# Questions of fit: a minibinder for G39P

The target is the replicative helicase inhibitor G39P N-terminal domain-containing protein from Bacillus.

Target sequence: MTKDQAMAILTRIAAAYPRFELSTDAIGKERIRLWLEHLTALPYEPVLKKIDQHIAEKRFPPVIAEIQVHQQEKNEFLEKQKEWEKNAKFAKRRG

Starting binder sequence: SPPLLILMIIMLMILRDDNPDFAPIISEAIRELKEILKSGETSKVRGVVERVVRKLRENGMPEEPLKPFNQPVKAFFKAMNN

The two are predicted to dock like this:
């Protein structure tokens, strides 16, 4: 995901959890830098789904380790996108 | 809310670290936002963030590093009105 998408995820967590620890010191800055590094390596839509599920089910803010996208979930998303693109190309060819 | 304002300050601190040539512009905005955090005058946050983004753009900062400050500012103000 892009940095603006990662910021949107963090904003959603911070809005949902008043106890999501934020500080403007060096450790607080490094904590958010690590969150951004983790999130930008992941796809936006699966992460958003996991965050919304966490908010619905849990009272405490997530830690970085709880926000993962398994390879199987990535492969299933890519296969669905390929299938949709194949059908779109077929329809375009006939039109 | 104080958590969203704190996150905004942190994001500007990261932007400053990554763009040292713009540090004076960004540091002024960080100082102003920290004063708002202390006073609770959160209605002033939008003006400060919009001004720093404009100044950074006018001084040649690319659009990509500025994108995080366009969306969160809008969401931040919407959350504050509720």
């Amino acid at each position: 995901m892009t940095k603006d998408q990662a910021m949107a995820i963090l904003t959603r967590i911070a809005a949902a959890y008043p106890r999501f620890e934020l500080s403007t010191d060096a450790i607080g800055k490094e904590r958010i830098r690590l969150w951004l590094e983790h999130l930008t390596a992941l796809p936006y839509e699966p992460v958003l789904k996991k965050i919304d599920q966490h908010i619905a089910e849990k009272r405490f803010p997530p830690v970085i380790a709880e926000i993962q996208v398994h390879q199987q979930e990535k492969n299933e998303f890519l296969e669905k996108q390929k299938e949709w693109e194949k059908n779109a190309k077929f329809a375009k060819r006939r039109g | 809310s104080p958590p969203l304002l704190i996150l905004m300050i942190i994001m500007l601190m990261i932007l400053r670290d990554d763009n040292p040539d713009f540090a004076p512009i960004i540091s002024e905005a960080i100082r102003e936002l920290k004063e708002i955090l202390k006073s609770g005058e959160t209605s002033k946050v939008r003006g400060v963030v919009e001004r720093v983004v404009r100044k950074l753009r006018e001084n040649g900062m690319p659009e990509e590093p500025l994108k995080p400050f366009n969306q969160p500012v809008k969401a931040f103000f919407k959350a504050m009105n509720n």

Every structure and outcome here reflects how a structure prediction model sees the interface, not a laboratory measurement.

## The acidic pair on binder helix 1

What does the binder mutation D17→W do to the starting design?

Prediction: A large loss. D17 forms salt bridges with target K29 and R33, and with tryptophan the binder can no longer be placed reliably. A bulky, neutral ring is probably a poor substitute for an acid beside these positive charges.

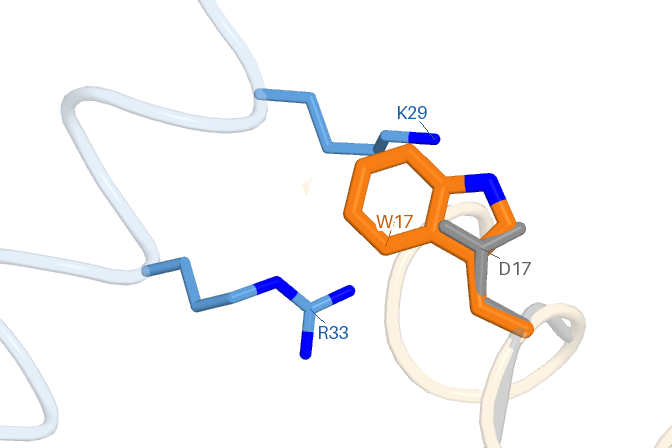
D17→W laid onto the earlier pose, with the old side chain gray, the new one orange and target K29 and R33 blue. Only one of the repeated predictions is pictured each time, with dashes for its possible hydrogen bonds; the text counts only contacts that most of the models share.

How does D18→Y/P68→Y compare with the running best?

Prediction: Harmless, but no gain, so the start remains the running best. Binder Y18 trades a salt bridge to target R33 for a hydrogen bond. On helix 4, Y68 keeps proline's contacts with target K3 and D4 and adds M7. Gains and losses may offset each other.

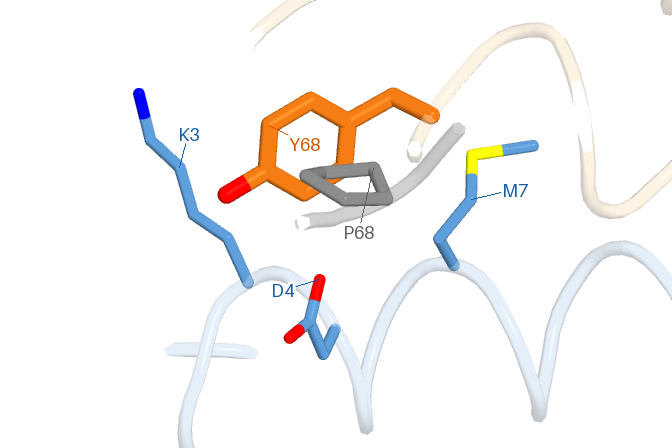
P68→Y beside target K3, D4 and M7.

## Nonpolar side chains along helix 1

What happens with L7→F?

Prediction: The effect is negative. Binder L7 sits against the hydrophobic target residues L10, L22 and I32. Phenylalanine keeps these and reaches target M7 and T11, while binder M11 loses target L36. The ring may shift the helix, though the contacts alone do not explain the loss.

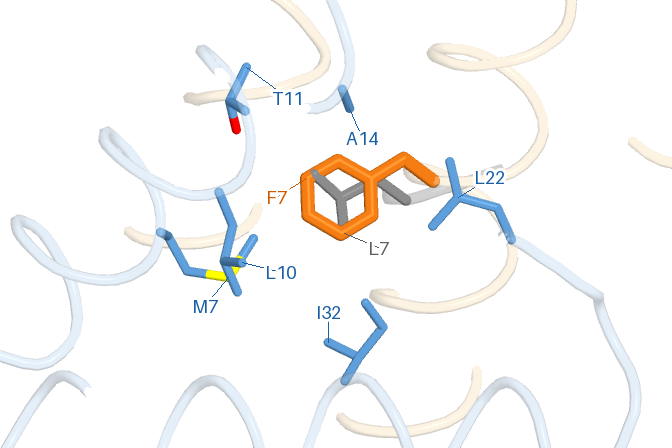
L7→F among target M7, L10, T11, A14, L22 and I32.

How does the design with M13→Y/P68→F fare?

Prediction: It is strongly disfavored by the calculation. Binder Y13 keeps target T24 but loses K29, and F68 exchanges target D4 for M7. The salt bridge from binder D18 to target R33 also disappears. A disturbed basic patch could explain the result, but neither mutation is isolated.

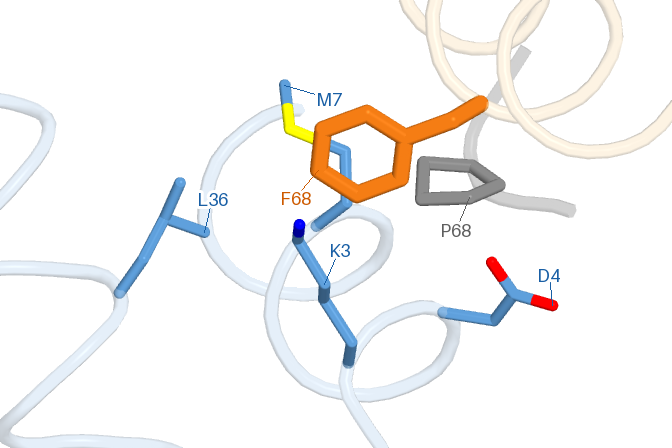
P68→F with target K3, D4, M7 and L36.

What about L4→W, near the binder's N-terminus?

Prediction: Essentially no change, and the mutation is not kept. Leucine rests on target T11, whereas tryptophan finds no lasting partner. That leucine contact appears to contribute little.

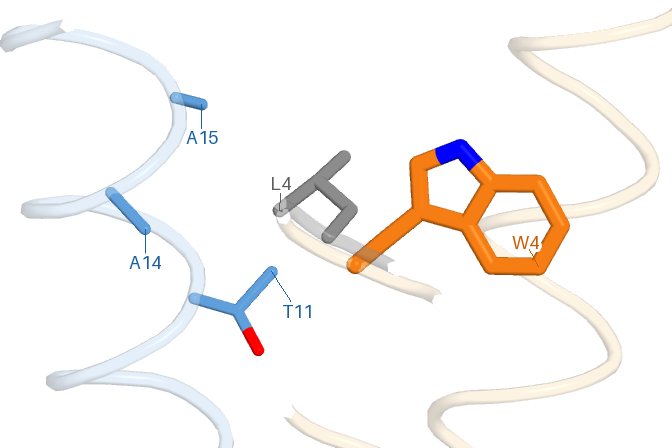
L4→W near target T11, A14 and A15.

## Around target R33

What is the effect of D18→Q?

Prediction: Strongly negative. The neutral amide cannot reproduce aspartate's salt bridge with target R33, and no dependable binding arrangement emerges. Charge probably matters here, although the tolerated design containing Y18 shows that the bridge is not always essential.

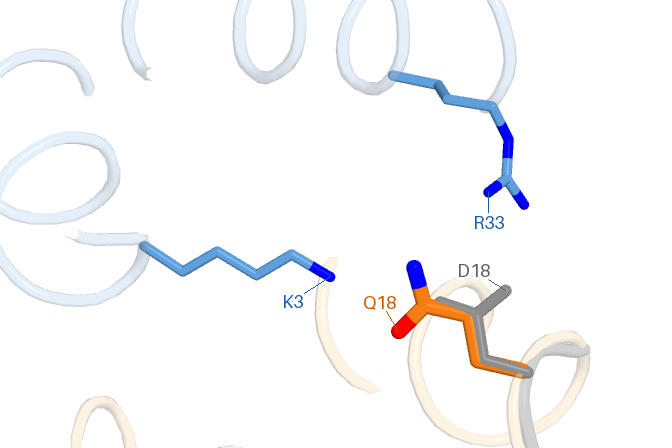
D18→Q overlaid on the earlier pose, near target K3 and R33.

Where does D18→N/P72→E stand?

Prediction: It brings a large loss. Asparagine keeps roughly the shape of D18 without its charge, while glutamate replaces a helix 4 proline that has no regular target contact. The modelled complex becomes uncertain. Losing the bridge to target R33 is a plausible cause, but E72 may contribute.

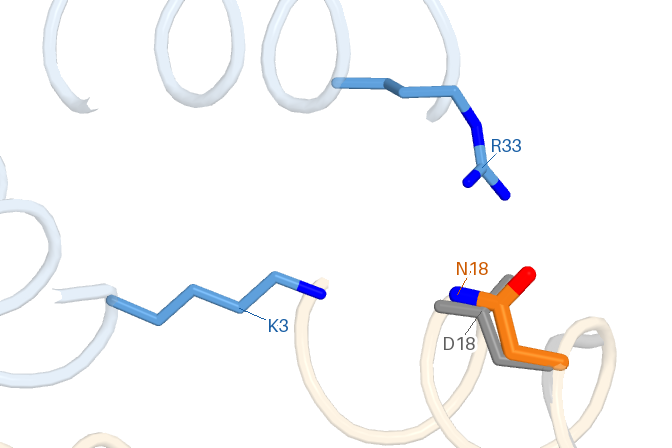
D18→N superimposed on the earlier pose, with target K3 and R33.

How does the calculation treat L7→Y/I14→M?

Prediction: The pair is heavily disfavored. Binder I14 lies against target K29, I32 and R33, and L7 occupies the neighboring hydrophobic patch. The variant's placement is too doubtful to assign new contacts. Burying tyrosine's hydroxyl or introducing a more flexible methionine could each carry a cost.

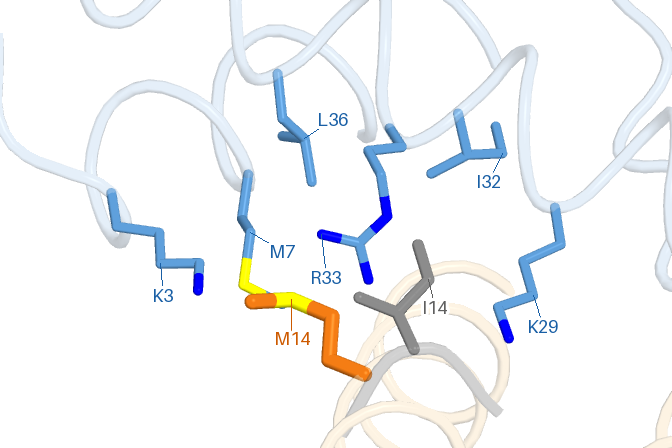
I14→M with target residues including K29, I32, R33 and L36.

What comes of L4→I/I14→Y?

Prediction: The effect is neutral, and neither mutation is carried forward. Binder I4 touches target A14 and A15 instead of T11. Binder Y14 retains isoleucine's partners, adds target L36 and hydrogen bonds to the backbone of K29 and R33. Binder I10, M11 and D17 lose contacts, perhaps cancelling the benefit.

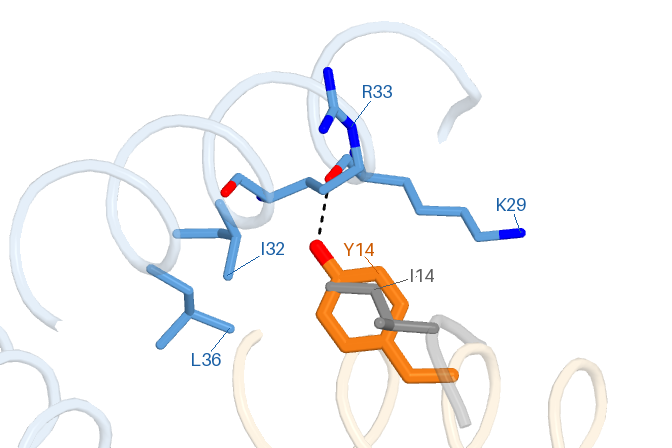
I14→Y beside target K29, I32, R33 and L36.

And what of I14→Q alone?

Prediction: Very harmful. Isoleucine's packing against target K29, I32 and R33 gives way to a complex with no trustworthy geometry. Glutamine probably offers too little nonpolar surface for I32 and the carbon stems of the basic residues, something a tyrosine ring can still supply.

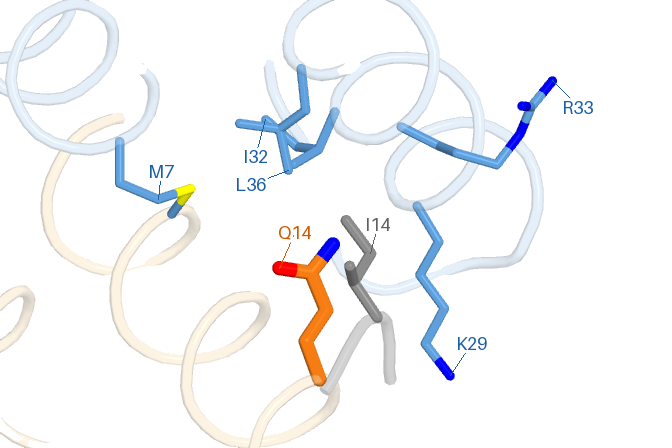
I14→Q with target M7, K29, I32, R33 and L36.

## The flanks and middle of the interface

What follows from I9→L/M13→Y?

Prediction: A large loss. Both original side chains touch target T24, and M13 also reaches target K29. The variant has no convincing docked position. Both designs containing Y13 fare badly, which casts suspicion on that rigid ring, but each carries another mutation.

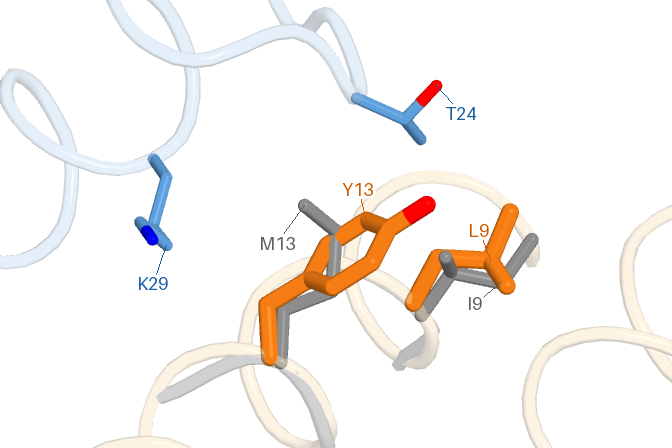
I9→L/M13→Y laid onto the earlier pose beside target T24 and K29.

How does Q71→E, on helix 4, affect the design?

Prediction: It is harmless without being helpful, and is not kept. Neither glutamine nor glutamate holds a persistent target contact in this comparison, which may be why the added charge matters so little.

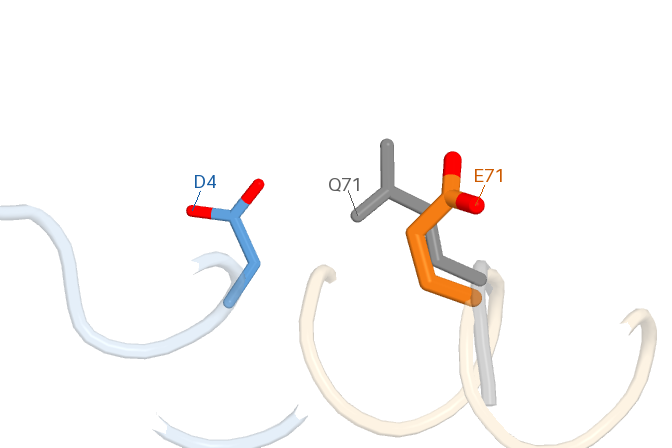
Q71→E near target D4.

What does L7→P do?

Prediction: Its effect is strongly negative. Proline touches target M7 and L22 but gives up L10 and I32. Further along, binder M11 loses target L36 and binder I14 loses target K29. Proline lacks the backbone hydrogen that a helix needs, so distortion may compound the poorer packing.

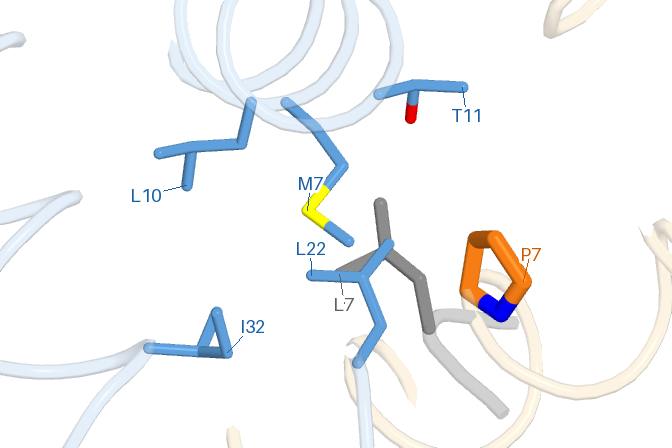
L7→P among target M7, L10, T11, L22 and I32.

## Target K29 and the L22–T24 loop

How does D17→E compare with the running best?

Prediction: A gain, making this the new running best. Glutamate preserves the salt bridges to target K29 and R33, despite approaching the like charge of target E30. Binder Q71 now hydrogen bonds to target D4 and touches M7 and A8. The longer acid may let the binder settle differently while keeping its charge pairs.

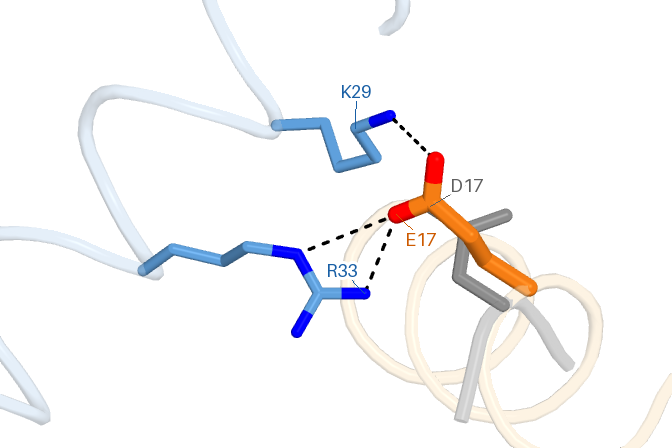
D17→E facing target K29 and R33.

With E17 in place, what is the effect of I6→K?

Prediction: Positive, and K6 joins the running best. Isoleucine lies against target L22 and S23, while lysine lies against L22 and T24. On helix 2, binder K34 gains a hydrogen bond to the backbone of target T24. Lysine plausibly suits this loop because its carbon chain can pack while its charged tip stays in water.

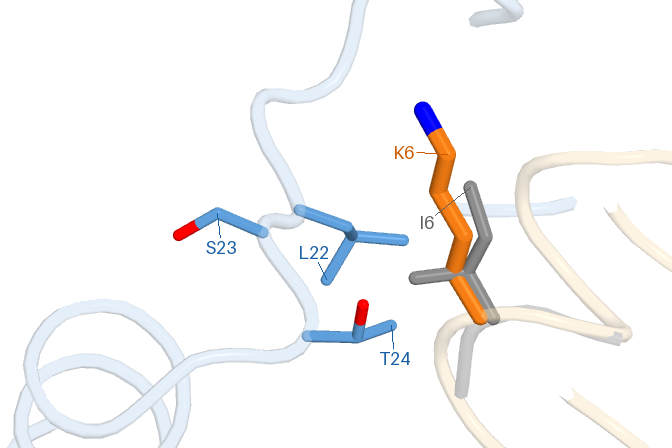
I6→K alongside target L22, S23 and T24.

What happens when L7→F/I10→M is added?

Prediction: The design is strongly disfavored. Binder L7 now contacts target M7, T11, L22 and I32, and phenylalanine adds L10. Binder M10 exchanges target T24 for G28. Elsewhere, binder P3 loses target A14 and binder K67 loses target D4. F7 is also harmful in the starting design, but methionine's share here is unknown.

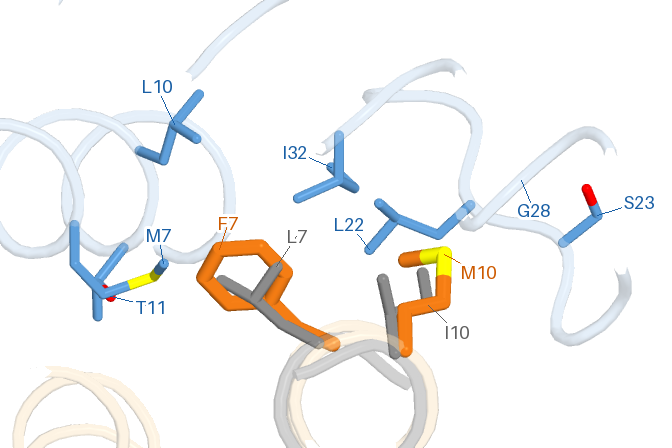
L7→F/I10→M with target M7, L10, T11, L22, S23, G28 and I32.

## The target's N-terminal helix and adjoining loop

How does D18→W/K67→H fare?

Prediction: It is very harmful. Binder W18 rests on target K3 in place of the salt bridge to R33, and H67 only grazes target D4, which lysine contacts. Each mutation removes a charge near an opposite one on the target, so either could contribute.

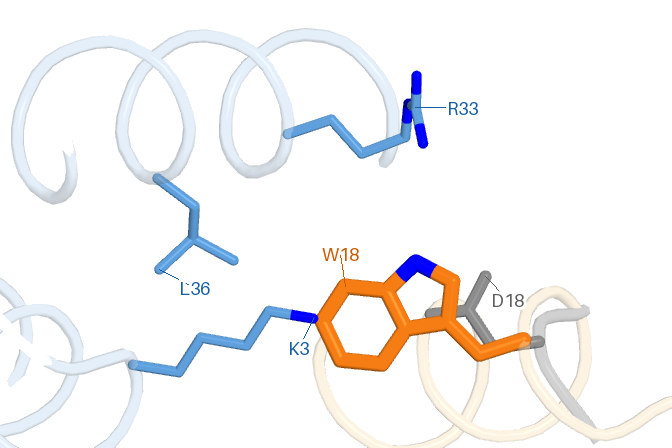
D18→W near target K3, R33 and L36.

What does the calculation make of L7→W?

Prediction: A large loss. Tryptophan gains target L10 and A14 and a hydrogen bond to T11, but leaves M7. Binder P3, M13 and K67 lose target A14, D25 and D4, respectively. The big ring may make its local contacts at the expense of the wider fit.

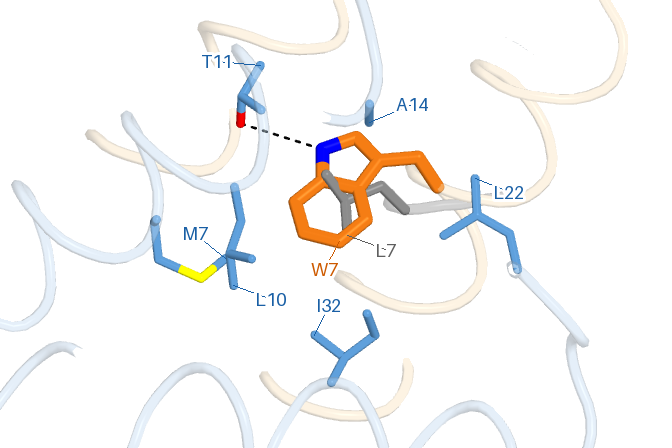
L7→W among target M7, L10, T11, A14, L22 and I32.

Where does P3→N/M11→A stand?

Prediction: It is favored, and both mutations are kept. Binder P3 touches only target A14, whereas N3 also touches L22 and hydrogen bonds to the backbone of target A14, Y17, P18 and F20. Binder A11 just brushes target M7, giving up methionine's packing on M7 and L36. The new hydrogen bonds are an appealing explanation, but neither mutation is tested alone.

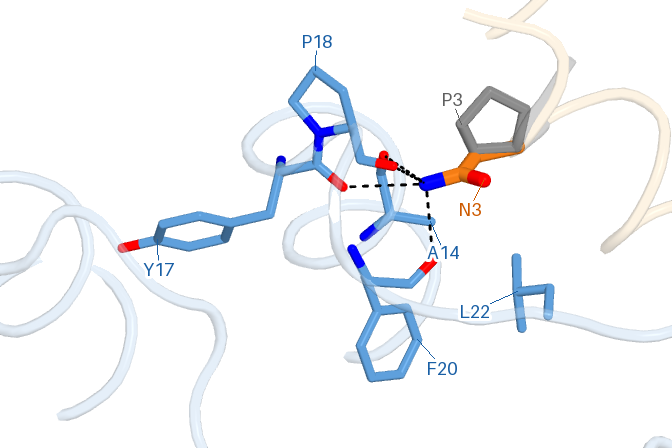
P3→N beside target A14, Y17, P18, F20 and L22.

## The interface as a whole

The best design overall carries P3→N/I6→K/M11→A/D17→E. It represents a large predicted gain over the start, and its interface is modelled with confidence.

Its sequence: SPNLLKLMIIALMILREDNPDFAPIISEAIRELKEILKSGETSKVRGVVERVVRKLRENGMPEEPLKPFNQPVKAFFKAMNN

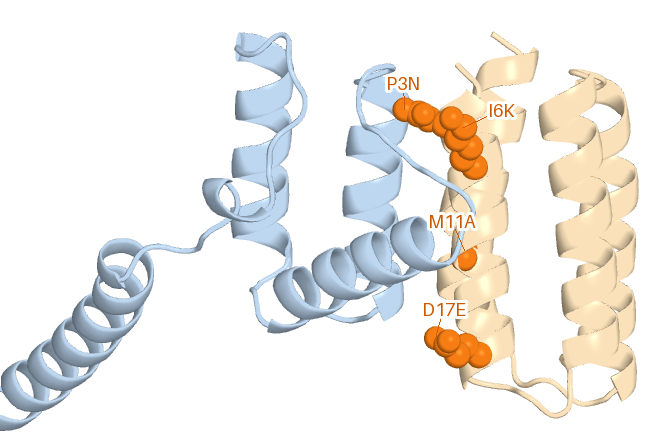
The whole final complex, with the target pale blue, the binder pale orange and the side chains that differ from the start as orange spheres.

The predictions favor a binder whose helix 1 carries a nonpolar stripe. Binder L7 meets target M7, L10, T11 and L22, while binder I10 meets target L22, T24 and I32. Binder M13 and I14 extend the stripe to target K29. Leucine outperforms every alternative tried at position 7, and position 14 appears to need ample nonpolar surface.

Around that stripe, they favor polar side chains. Acids at binder positions 17 and 18 pair with the target's K29–R33 patch, with glutamate preferred at 17. Lysine at 6 suits the target's L22–T24 loop, and asparagine at 3, favored together with alanine at 11, reaches the target's backbone. Binder K34, K67, P68 and Q71 add supporting contacts, while position 4 seems tolerant.

The changes to avoid, by these predictions, are aromatic rings or proline at 7, glutamine at 14, tryptophan at 17, neutral amides at 18 and, less certainly, tyrosine at 13 or tryptophan at 18.